# Designing a minibinder against a DinB family protein

An arginine stood out from one helix of the target, offering a positive tip for salt bridges and a long stem for packing. Around it lay hydrophobic side chains and several acidic ones. The target was a DinB family protein from the Terrabacteria group, possibly a single domain of it, and the binder had 63 residues. All the structures and binding effects here were computed, and none was measured.

Target sequence: MSEQQSANGQQRLFNGLIATYRELNLKVRPQPEARLSLGRSGETVRDVIIELRDIELRFSQALKDRLTGAAMADVLAGEDASTQLEIPSPDDTTSEVLSQFGTARESTLAMLQQMPPETWDDQSLGELTIRDATDSLLANDAEHLEQIVTLLGSPSGS

Starting binder: SLKKELKKAAKKAAKDDKDAYKEAIKLIDNGDFDSAYKLLMKLYKSAKDKLWVVIIMLLYYPP

Predicted structure:
């Protein structure tokens, strides 16, 4: 059950991020690909899940760089070298993309779990805290889950 | 990389914000990291879709 203290706030964020993947698995994996590739206004469930995966890969890499203290020169140089991140093939099924999101989410969760509690609100590397960033990520999860529920047409099929 | 994230944010940004992202890139290229940071903080406070700016702000810290 949700708790309201500072340490419980961190656990609530952590649990919320886990719940996103659980909800996506429950709602998406049973659906045939044809249903996942149909959208009412041109956007599909597949499109939403691709965006979730792409966001998570970038967020996870940014979090890693922040926590390891990557030098600004190394961050800038990464643009000129072969990317350390590879974009997954566009031929992947929706289920495969969801698994890629799950793997990236596990990386994010592992880093958040390893952090000392005081690191969540540390501002020594900038005004934006990891708590602020994590709150934004969870809010983005909720928006995309709402989009998916809408695209699946819950009233007509439930 | 920081520049890749800034360019992607500029592509997705509303018209009014696009020029600000491009200016941040120019400031970084010129080594004016303090001005670029201040500009990015303004974008964070005003952006409609904060998550892209959040990813940038995780990467970018003052030297």
């Amino acid at each position: 059950m949700s708790e309201q203290q500072s340490a419980n706030g961190q656990q609530r964020l952590f649990n919320g991020l886990i719940a996103t993947y659980r909800e996506l698995n429950l709602k998406v994996r049973p659906q045939p690909e044809a249903r996942l590739s149909l959208g009412r206004s041109g956007e599909t469930v597949r499109d939403v899940i691709i965006e979730l995966r792409d966001i998570e890969l970038r967020f996870s890499q940014a979090l890693k760089d922040r926590l390891t203290g990557a030098a600004m020169a190394d961050v800038l140089a990464g643009e000129d070298a072969s990317t350390q991140l590879e974009i997954p093939s566009p031929d992947d099924t929706t289920s495969e993309v969801l698994s890629q999101f799950g793997t990236a989410r596990e990386s994010t969760l592992a880093m958040l779990q390893q952090m000392p509690p005081e690191t969540w609100d540390d501002q020594s590397l900038g005004e934006l805290t990891i708590r602020d960033a994590t709150d934004s990520l969870l809010a983005n999860d909720a928006e995309h889950l709402e989009q998916i529920v809408t695209l699946l047409g819950s009233p007509s099929g439930s | 990389s920081l520049k890749k994230e800034l360019k992607k944010a500029a592509k997705k940004a509303a018209k009014d914000d696009k020029d600000a992202y491009k200016e941040a890139i120019k400031l970084i290229d010129n080594g004016d990291f303090d001005s670029a940071y201040k500009l990015l903080m303004k974008l964070y406070k005003s952006a409609k879709d904060k998550l892209w700016v959040v990813i940038i702000m995780l990467l970018y810290y003052p030297p």

That arginine was the target's Arg58. The binder laid its fourth helix against it and against the target's Ile55, Phe59, Ala62 and Ala133. The binder's first helix also reached Arg58, while its third met the target loop carrying Glu127 and Leu128. Each round made replacements in the reference, meaning the best design so far.

## Round 1: p.Leu2Lys/p.Lys4Leu

With a leucine and a lysine trading places in the first helix, computed binding went down. Binder Leu2 had rested on target Leu76, while Lys4 had only grazed target Thr83. The variant had no reliable pose, so the loss of a hydrophobic contact at position 2 remained only a possible explanation.

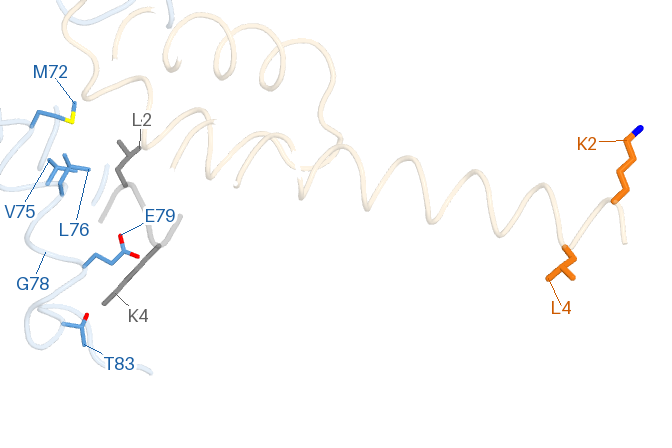
The p.Leu2Lys/p.Lys4Leu variant is overlaid on the earlier pose near target Leu76 and Thr83, with old side chains gray, new ones orange and target residues blue. These views use one predicted model apiece and draw its polar contacts as dashes; the description keeps to bonds found in a majority of the models.

## Round 2: p.Leu2Phe/p.Leu58Glu

Phenylalanine at position 2 with glutamate at 58 ranked far lower. Binder Leu58, in the fourth helix, had nestled among target Phe59, Ala62, Arg66 and Ala133. No dependable pose emerged. Burying a carboxylate in that largely nonpolar pocket was probably costly, although the bulkier residue at position 2 could have contributed.

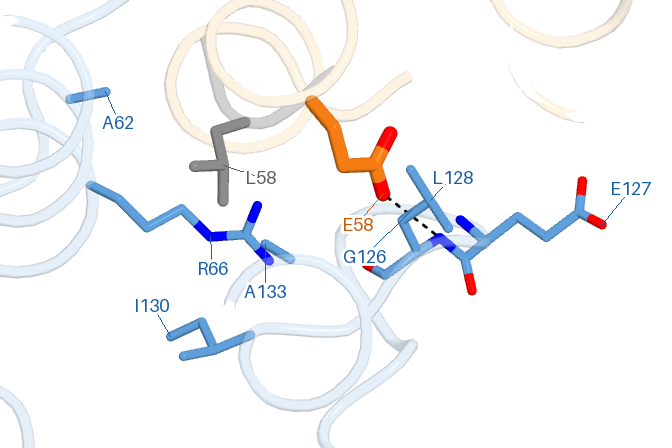
Here p.Leu58Glu appears with target Ala62, Arg66, Ile130 and Ala133.

## Round 3: p.Ile55Glu/p.Leu58Glu

Two glutamates in the fourth helix were predicted to be severely damaging. Binder Ile55 had lain against target Arg58 and Phe59, one turn from the pocket-filling leucine. The variant could not be placed with confidence, suggesting that nearby arginines did not compensate for charging this hydrophobic face.

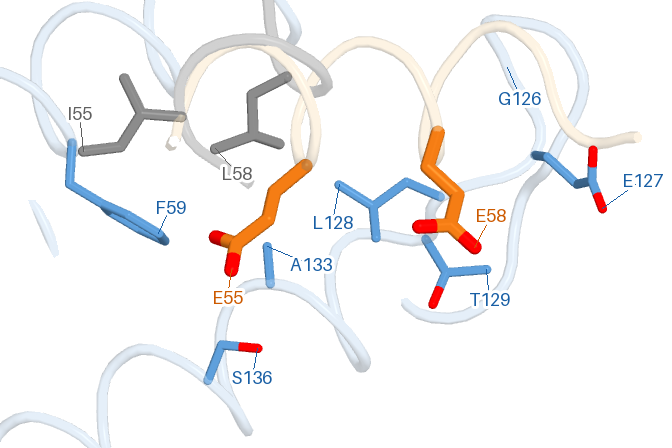
The p.Ile55Glu/p.Leu58Glu variant is superimposed on the earlier pose beside target Phe59, Leu128 and Ala133.

## Round 4: p.Lys3Arg/p.Ile55Thr

Arginine at position 3 with threonine at 55 underperformed in silico. Binder Lys3 had brushed target Leu76 and Glu79, and its successor held no steady contact. Binder Thr55 kept target Arg58 but lost Phe59. The smaller, more polar side chain plausibly cost more than a new salt bridge from binder Lys8 to target Glu86 returned.

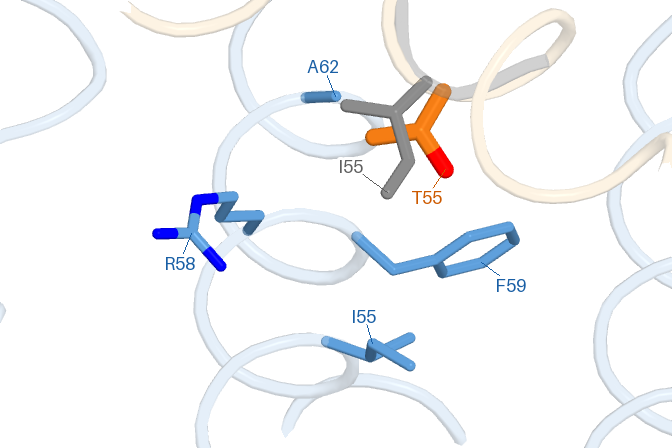
This view shows p.Ile55Thr with target Ile55, Arg58, Phe59 and Ala62.

## Round 5: p.Lys4Asn/p.Glu5Asp

Asparagine and aspartate in the first helix were predicted to be tolerated, ranking about level. Binder Asn4 had no lasting contact, and Asp5 preserved the salt bridge to target Arg58 while sitting near the like-charged Glu86. The pose shifted, trading some contacts for others, and the starting design remained the reference.

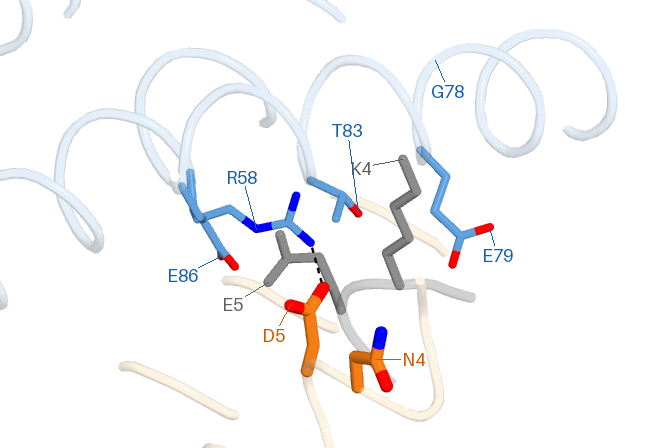
The p.Lys4Asn/p.Glu5Asp pair is drawn near target Arg58, Thr83 and Glu86.

## Round 6: p.Glu5Lys/p.Leu58Phe/p.Leu59Asp

This triple replacement ranked lower. It reversed the charge that had paired with target Arg58, enlarged the binder's pocket residue, and put a short acid where binder Leu59 had touched target Ala62 and Asp65. Without a trustworthy pose, these possible costs could not be separated.

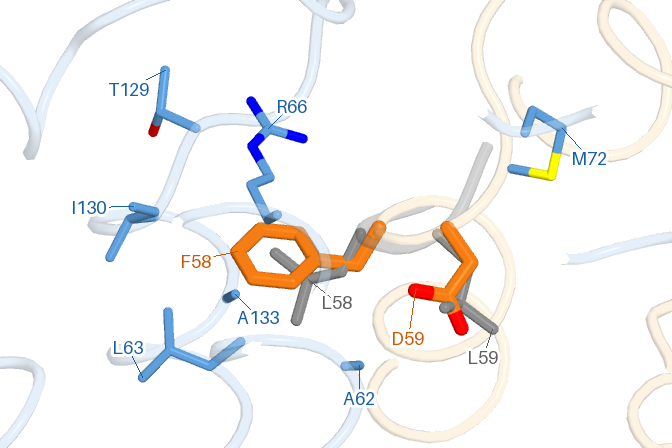
Here p.Leu58Phe/p.Leu59Asp appears with target Ala62, Leu63, Arg66 and Ala133.

## Round 7: p.Leu51Val/p.Leu59Glu

With valine at 51 and glutamate at 59, computed binding went up sharply, and this became the reference. Binder Val51 retained target Ile55, Leu137 and Asn140 but released Ser136. Binder Glu59 still lay against target Ala62 and Asp65 and added a salt bridge to Arg58, which probably outweighed repulsion from Asp65. Binder Lys45 also paired with target Glu127. Neither replacement was tested alone.

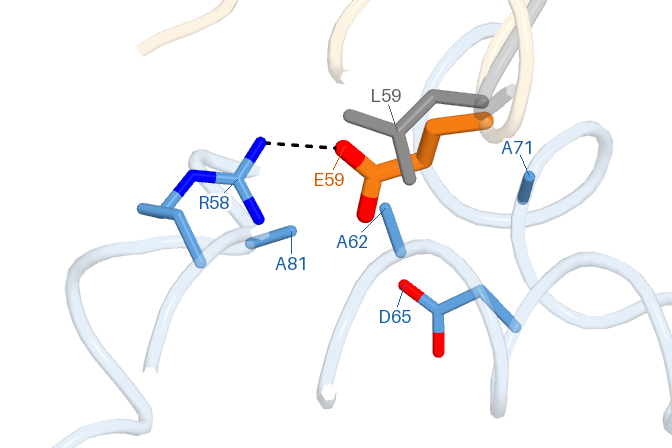
The p.Leu59Glu replacement is shown with target Arg58, Ala62 and Asp65.

## Round 8: p.Tyr37Arg/p.Tyr44Phe/p.Tyr61Phe

Replacing three tyrosines was predicted to be advantageous, and all three changes were carried forward. In the third helix, binder Arg37 exchanged hydrogen bonds to the target backbone for a salt bridge with Glu127, while Lys45 lost its own. Binder Phe44 stayed on target Leu128 and Asp132, apparently needing no hydroxyl. In the binder's tail, position 61 left target Leu125, and its backbone, like that of binder Met57, gained a hydrogen bond to target Arg66.

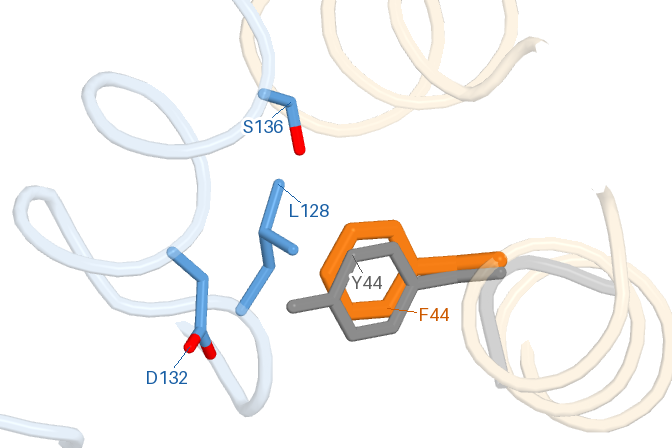
This close-up shows p.Tyr44Phe beside target Leu128, Asp132 and Ser136.

## Round 9: p.Glu59Leu/p.Phe61Val

Restoring leucine at 59 alongside valine at 61 underperformed badly in silico. Binder Leu59 kept target Ala62 and Asp65 but could not form the salt bridge to Arg58. Binder Val61 merely skimmed target Met72 and Leu125, without the backbone bond to Arg66. Both arginines thus lost a partner, which may explain the size of the drop.

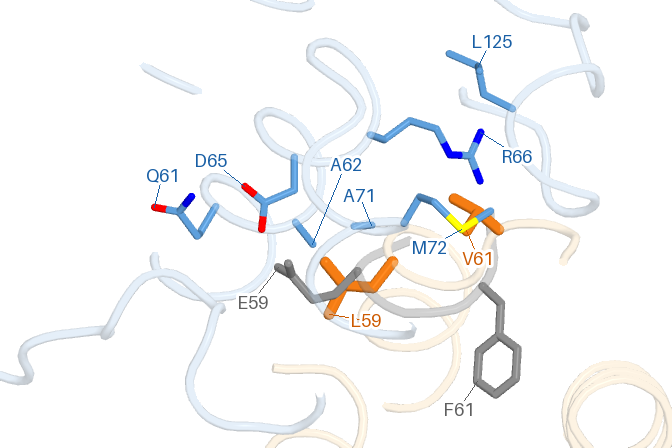
The p.Glu59Leu/p.Phe61Val pair appears with target Ala62, Asp65, Arg66 and Met72.

## Round 10: p.Val54Ala/p.Pro63Val

Alanine at 54 with valine at the binder's last position ranked higher and became the reference. Binder Ala54 kept target Ala133 but gave up Leu128, and Val63 only brushed the stretch from target Ser124 to Gly126 where proline had rested. Meanwhile, binder Phe44 and Val51 gained target Ser136, and binder Phe33 reached target Val75. A smaller residue may have let the helices settle differently.

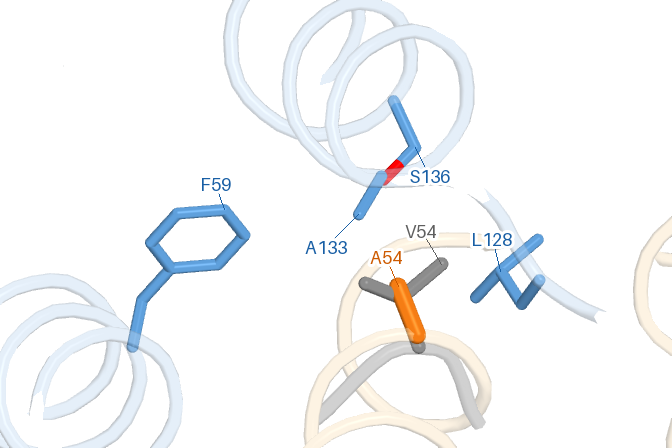
Here p.Val54Ala is drawn with target Phe59, Leu128, Ala133 and Ser136.

## Round 11: p.Phe44Asn/p.Leu58Glu

Computed binding went down steeply with asparagine at 44 and glutamate at 58. Binder Phe44 had covered target Leu128, Asp132 and Ser136, so two hydrophobic contacts turned polar together. As in the earlier variants carrying binder Glu58, no convincing pose was found.

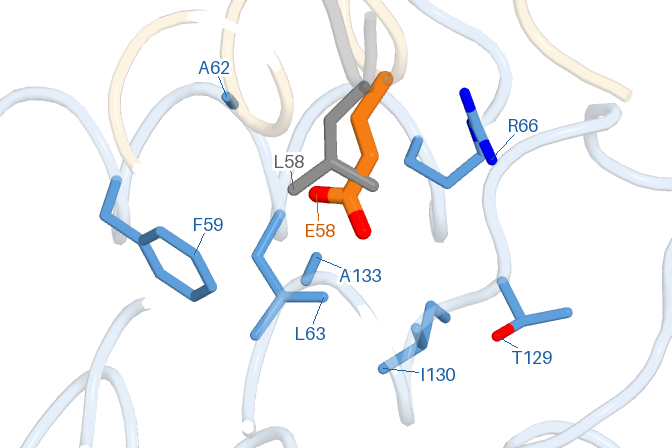
The p.Leu58Glu replacement is overlaid on the earlier pose among target Phe59, Ala62, Arg66 and Ala133.

## Round 12: p.Lys4Tyr/p.Phe61Leu

Tyrosine at 4 with leucine at 61 ranked much lower. Binder Tyr4 gained packing and a hydrogen bond with target Gln84, but Leu61 lost the backbone bond to target Arg66. Since valine had lost it too, the phenylalanine ring may have helped position the tail, an indirect effect that neither round isolated.

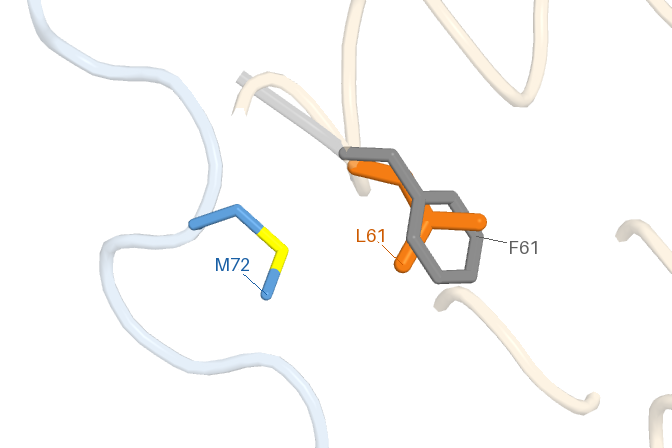
This view shows p.Phe61Leu near target Met72.

## Round 13: p.Leu58Lys/p.Glu59Asp

Lysine and aspartate at these neighbouring positions were predicted to be highly damaging, and no credible pose remained. The lysine would have brought positive charge into the pocket beside target Arg66, while the shorter acid might have struggled to reach target Arg58. The pocket seemed to suit neither sign of charge.

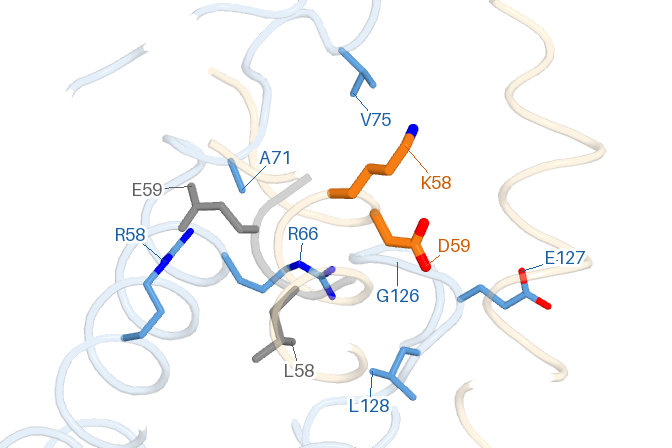
The p.Leu58Lys/p.Glu59Asp variant is laid onto the earlier pose near target Arg58, Arg66 and Leu128.

## Round 14: p.Arg37Tyr/p.Phe44Ser/p.Pro62Arg

These three replacements underperformed by a wide margin in silico. Binder Tyr37 offered target Glu127 a hydrogen bond instead of a salt bridge, and Ser44 scarcely reached target Leu128. Binder Arg62 bonded to the backbone of target Asp65 and Ala70 but lost proline's backbone bond to Gly126. Binder Leu58 and Phe61 also lost their bonds to target Arg66, so the cost was probably spread widely.

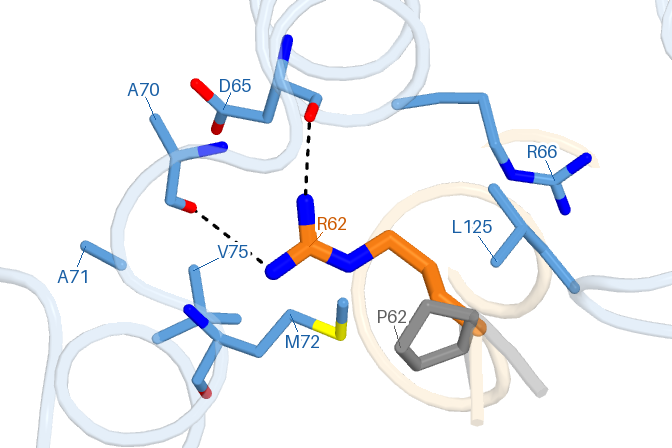
Here p.Pro62Arg appears with target Asp65, Ala70, Ala71 and Met72.

## Round 15: p.Ser1His/p.Ile55Phe

Histidine at 1 with phenylalanine at 55 sent computed binding far down. The binder's first residue moved from target Asp80 to Val75 and Ala81. Binder Phe55 kept the isoleucine's partners, yet binder Glu59 stopped packing on target Arg58 and binder Phe61 lost its bond to target Arg66. Crowding by the ring was possible, but the contacts did not fully explain the drop.

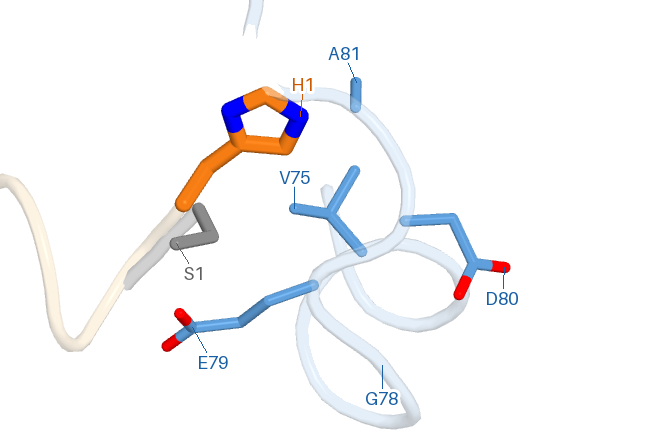
The p.Ser1His replacement is drawn with target Val75, Asp80 and Ala81.

## Round 16: p.Asp49Glu/p.Lys50Arg/p.Leu58Phe

This set of larger side chains ranked lower. Binder Glu49 lay near target Glu51 as well as Glu143, both like charges, while binder Arg50 paired with target Asp135. Binder Phe58 reached further, to target Leu63 and Ile130 among others, but left Phe59. The backbone bonds from binder positions 57, 58 and 61 to target Arg66 vanished, suggesting that the ring overfilled the pocket.

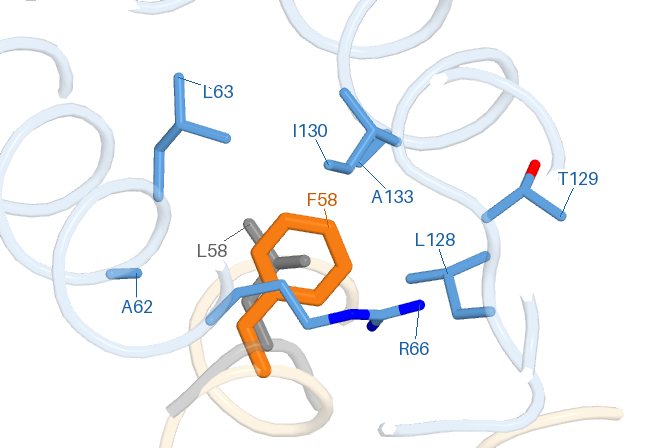
This close-up shows p.Leu58Phe among target Ala62, Leu63, Arg66 and Ile130.

## Round 17: p.Phe33Met/p.Lys48Arg

Methionine at 33 with arginine at 48 left computed binding essentially unchanged, and the reference stood. Binder Phe33 had touched target Val75, and Lys48 had just reached target Glu143. Neither successor made a steady contact, so both positions appeared peripheral.

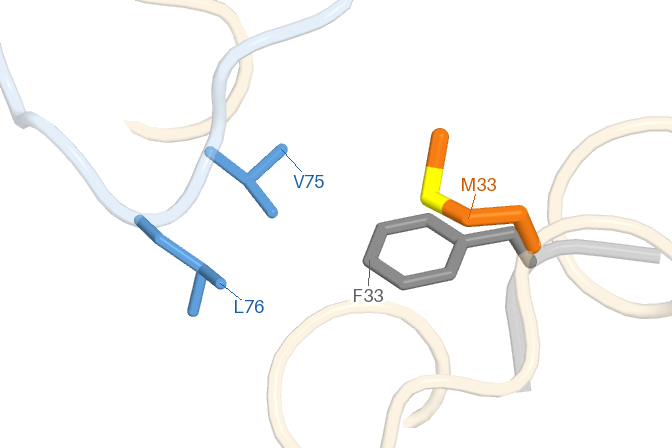
Here p.Phe33Met appears beside target Val75 and Leu76.

## Round 18: p.Val51Leu/p.Trp52Lys/p.Ala54Thr

This triple replacement in the fourth helix was predicted to be very damaging. Binder Trp52 had lain across target Ile55 and Arg58, where lysine would offer less surface and a repelling charge. Positions 51 and 54 also grew, though earlier designs had accommodated leucine and valine there. That made the tryptophan's loss the leading suspect, with no reliable pose to check it.

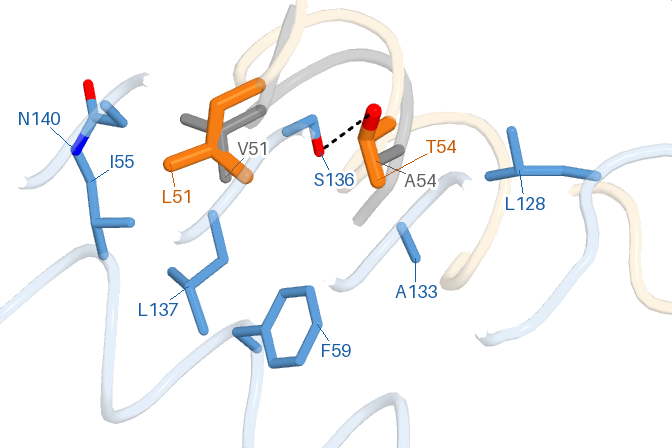
The p.Val51Leu/p.Ala54Thr pair is shown with target Ile55, Ala133, Ser136 and Leu137.

## What the predictions favored

The best design came from round 10 and carried p.Tyr37Arg/p.Tyr44Phe/p.Leu51Val/p.Val54Ala/p.Leu59Glu/p.Tyr61Phe/p.Pro63Val. It ranked far higher than the start, with a confidently predicted interface.

Final binder: SLKKELKKAAKKAAKDDKDAYKEAIKLIDNGDFDSARKLLMKLFKSAKDKVWVAIIMLEYFPV

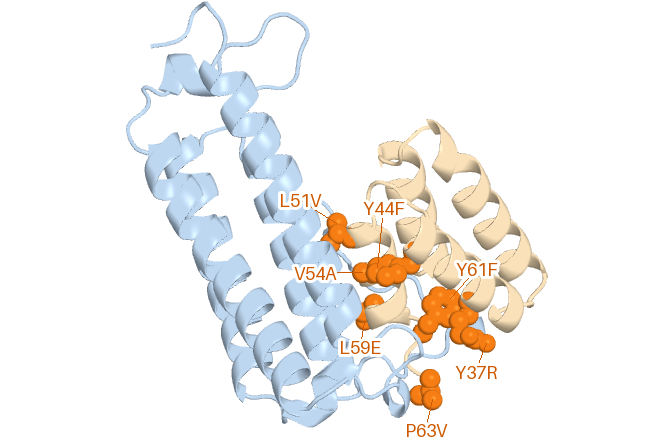
The final complex shows the target in pale blue and the binder in pale orange, with side chains that differ from the start as orange spheres.

Because replacements always came in groups, each single-position preference was an inference. The predictions favored a closely fitted hydrophobic fourth helix: binder Leu58 among target Phe59, Ala62, Arg66 and Ala133, binder Ile55 and Trp52 against target Arg58, and compact residues at binder positions 51 and 54. Beside that helix, they favored binder Phe44 over target Leu128.

At the rim, the predictions favored complementary charges, with binder Glu59 and an acid at position 5 facing target Arg58, and binder Arg37 facing target Glu127. They also favored phenylalanine at binder position 61, with the nearby backbone bonded to target Arg66. What they disfavored was charge or extra bulk at binder positions 55 and 58, small polar residues at 44, lysine in place of Trp52, and smaller aliphatic residues at 61.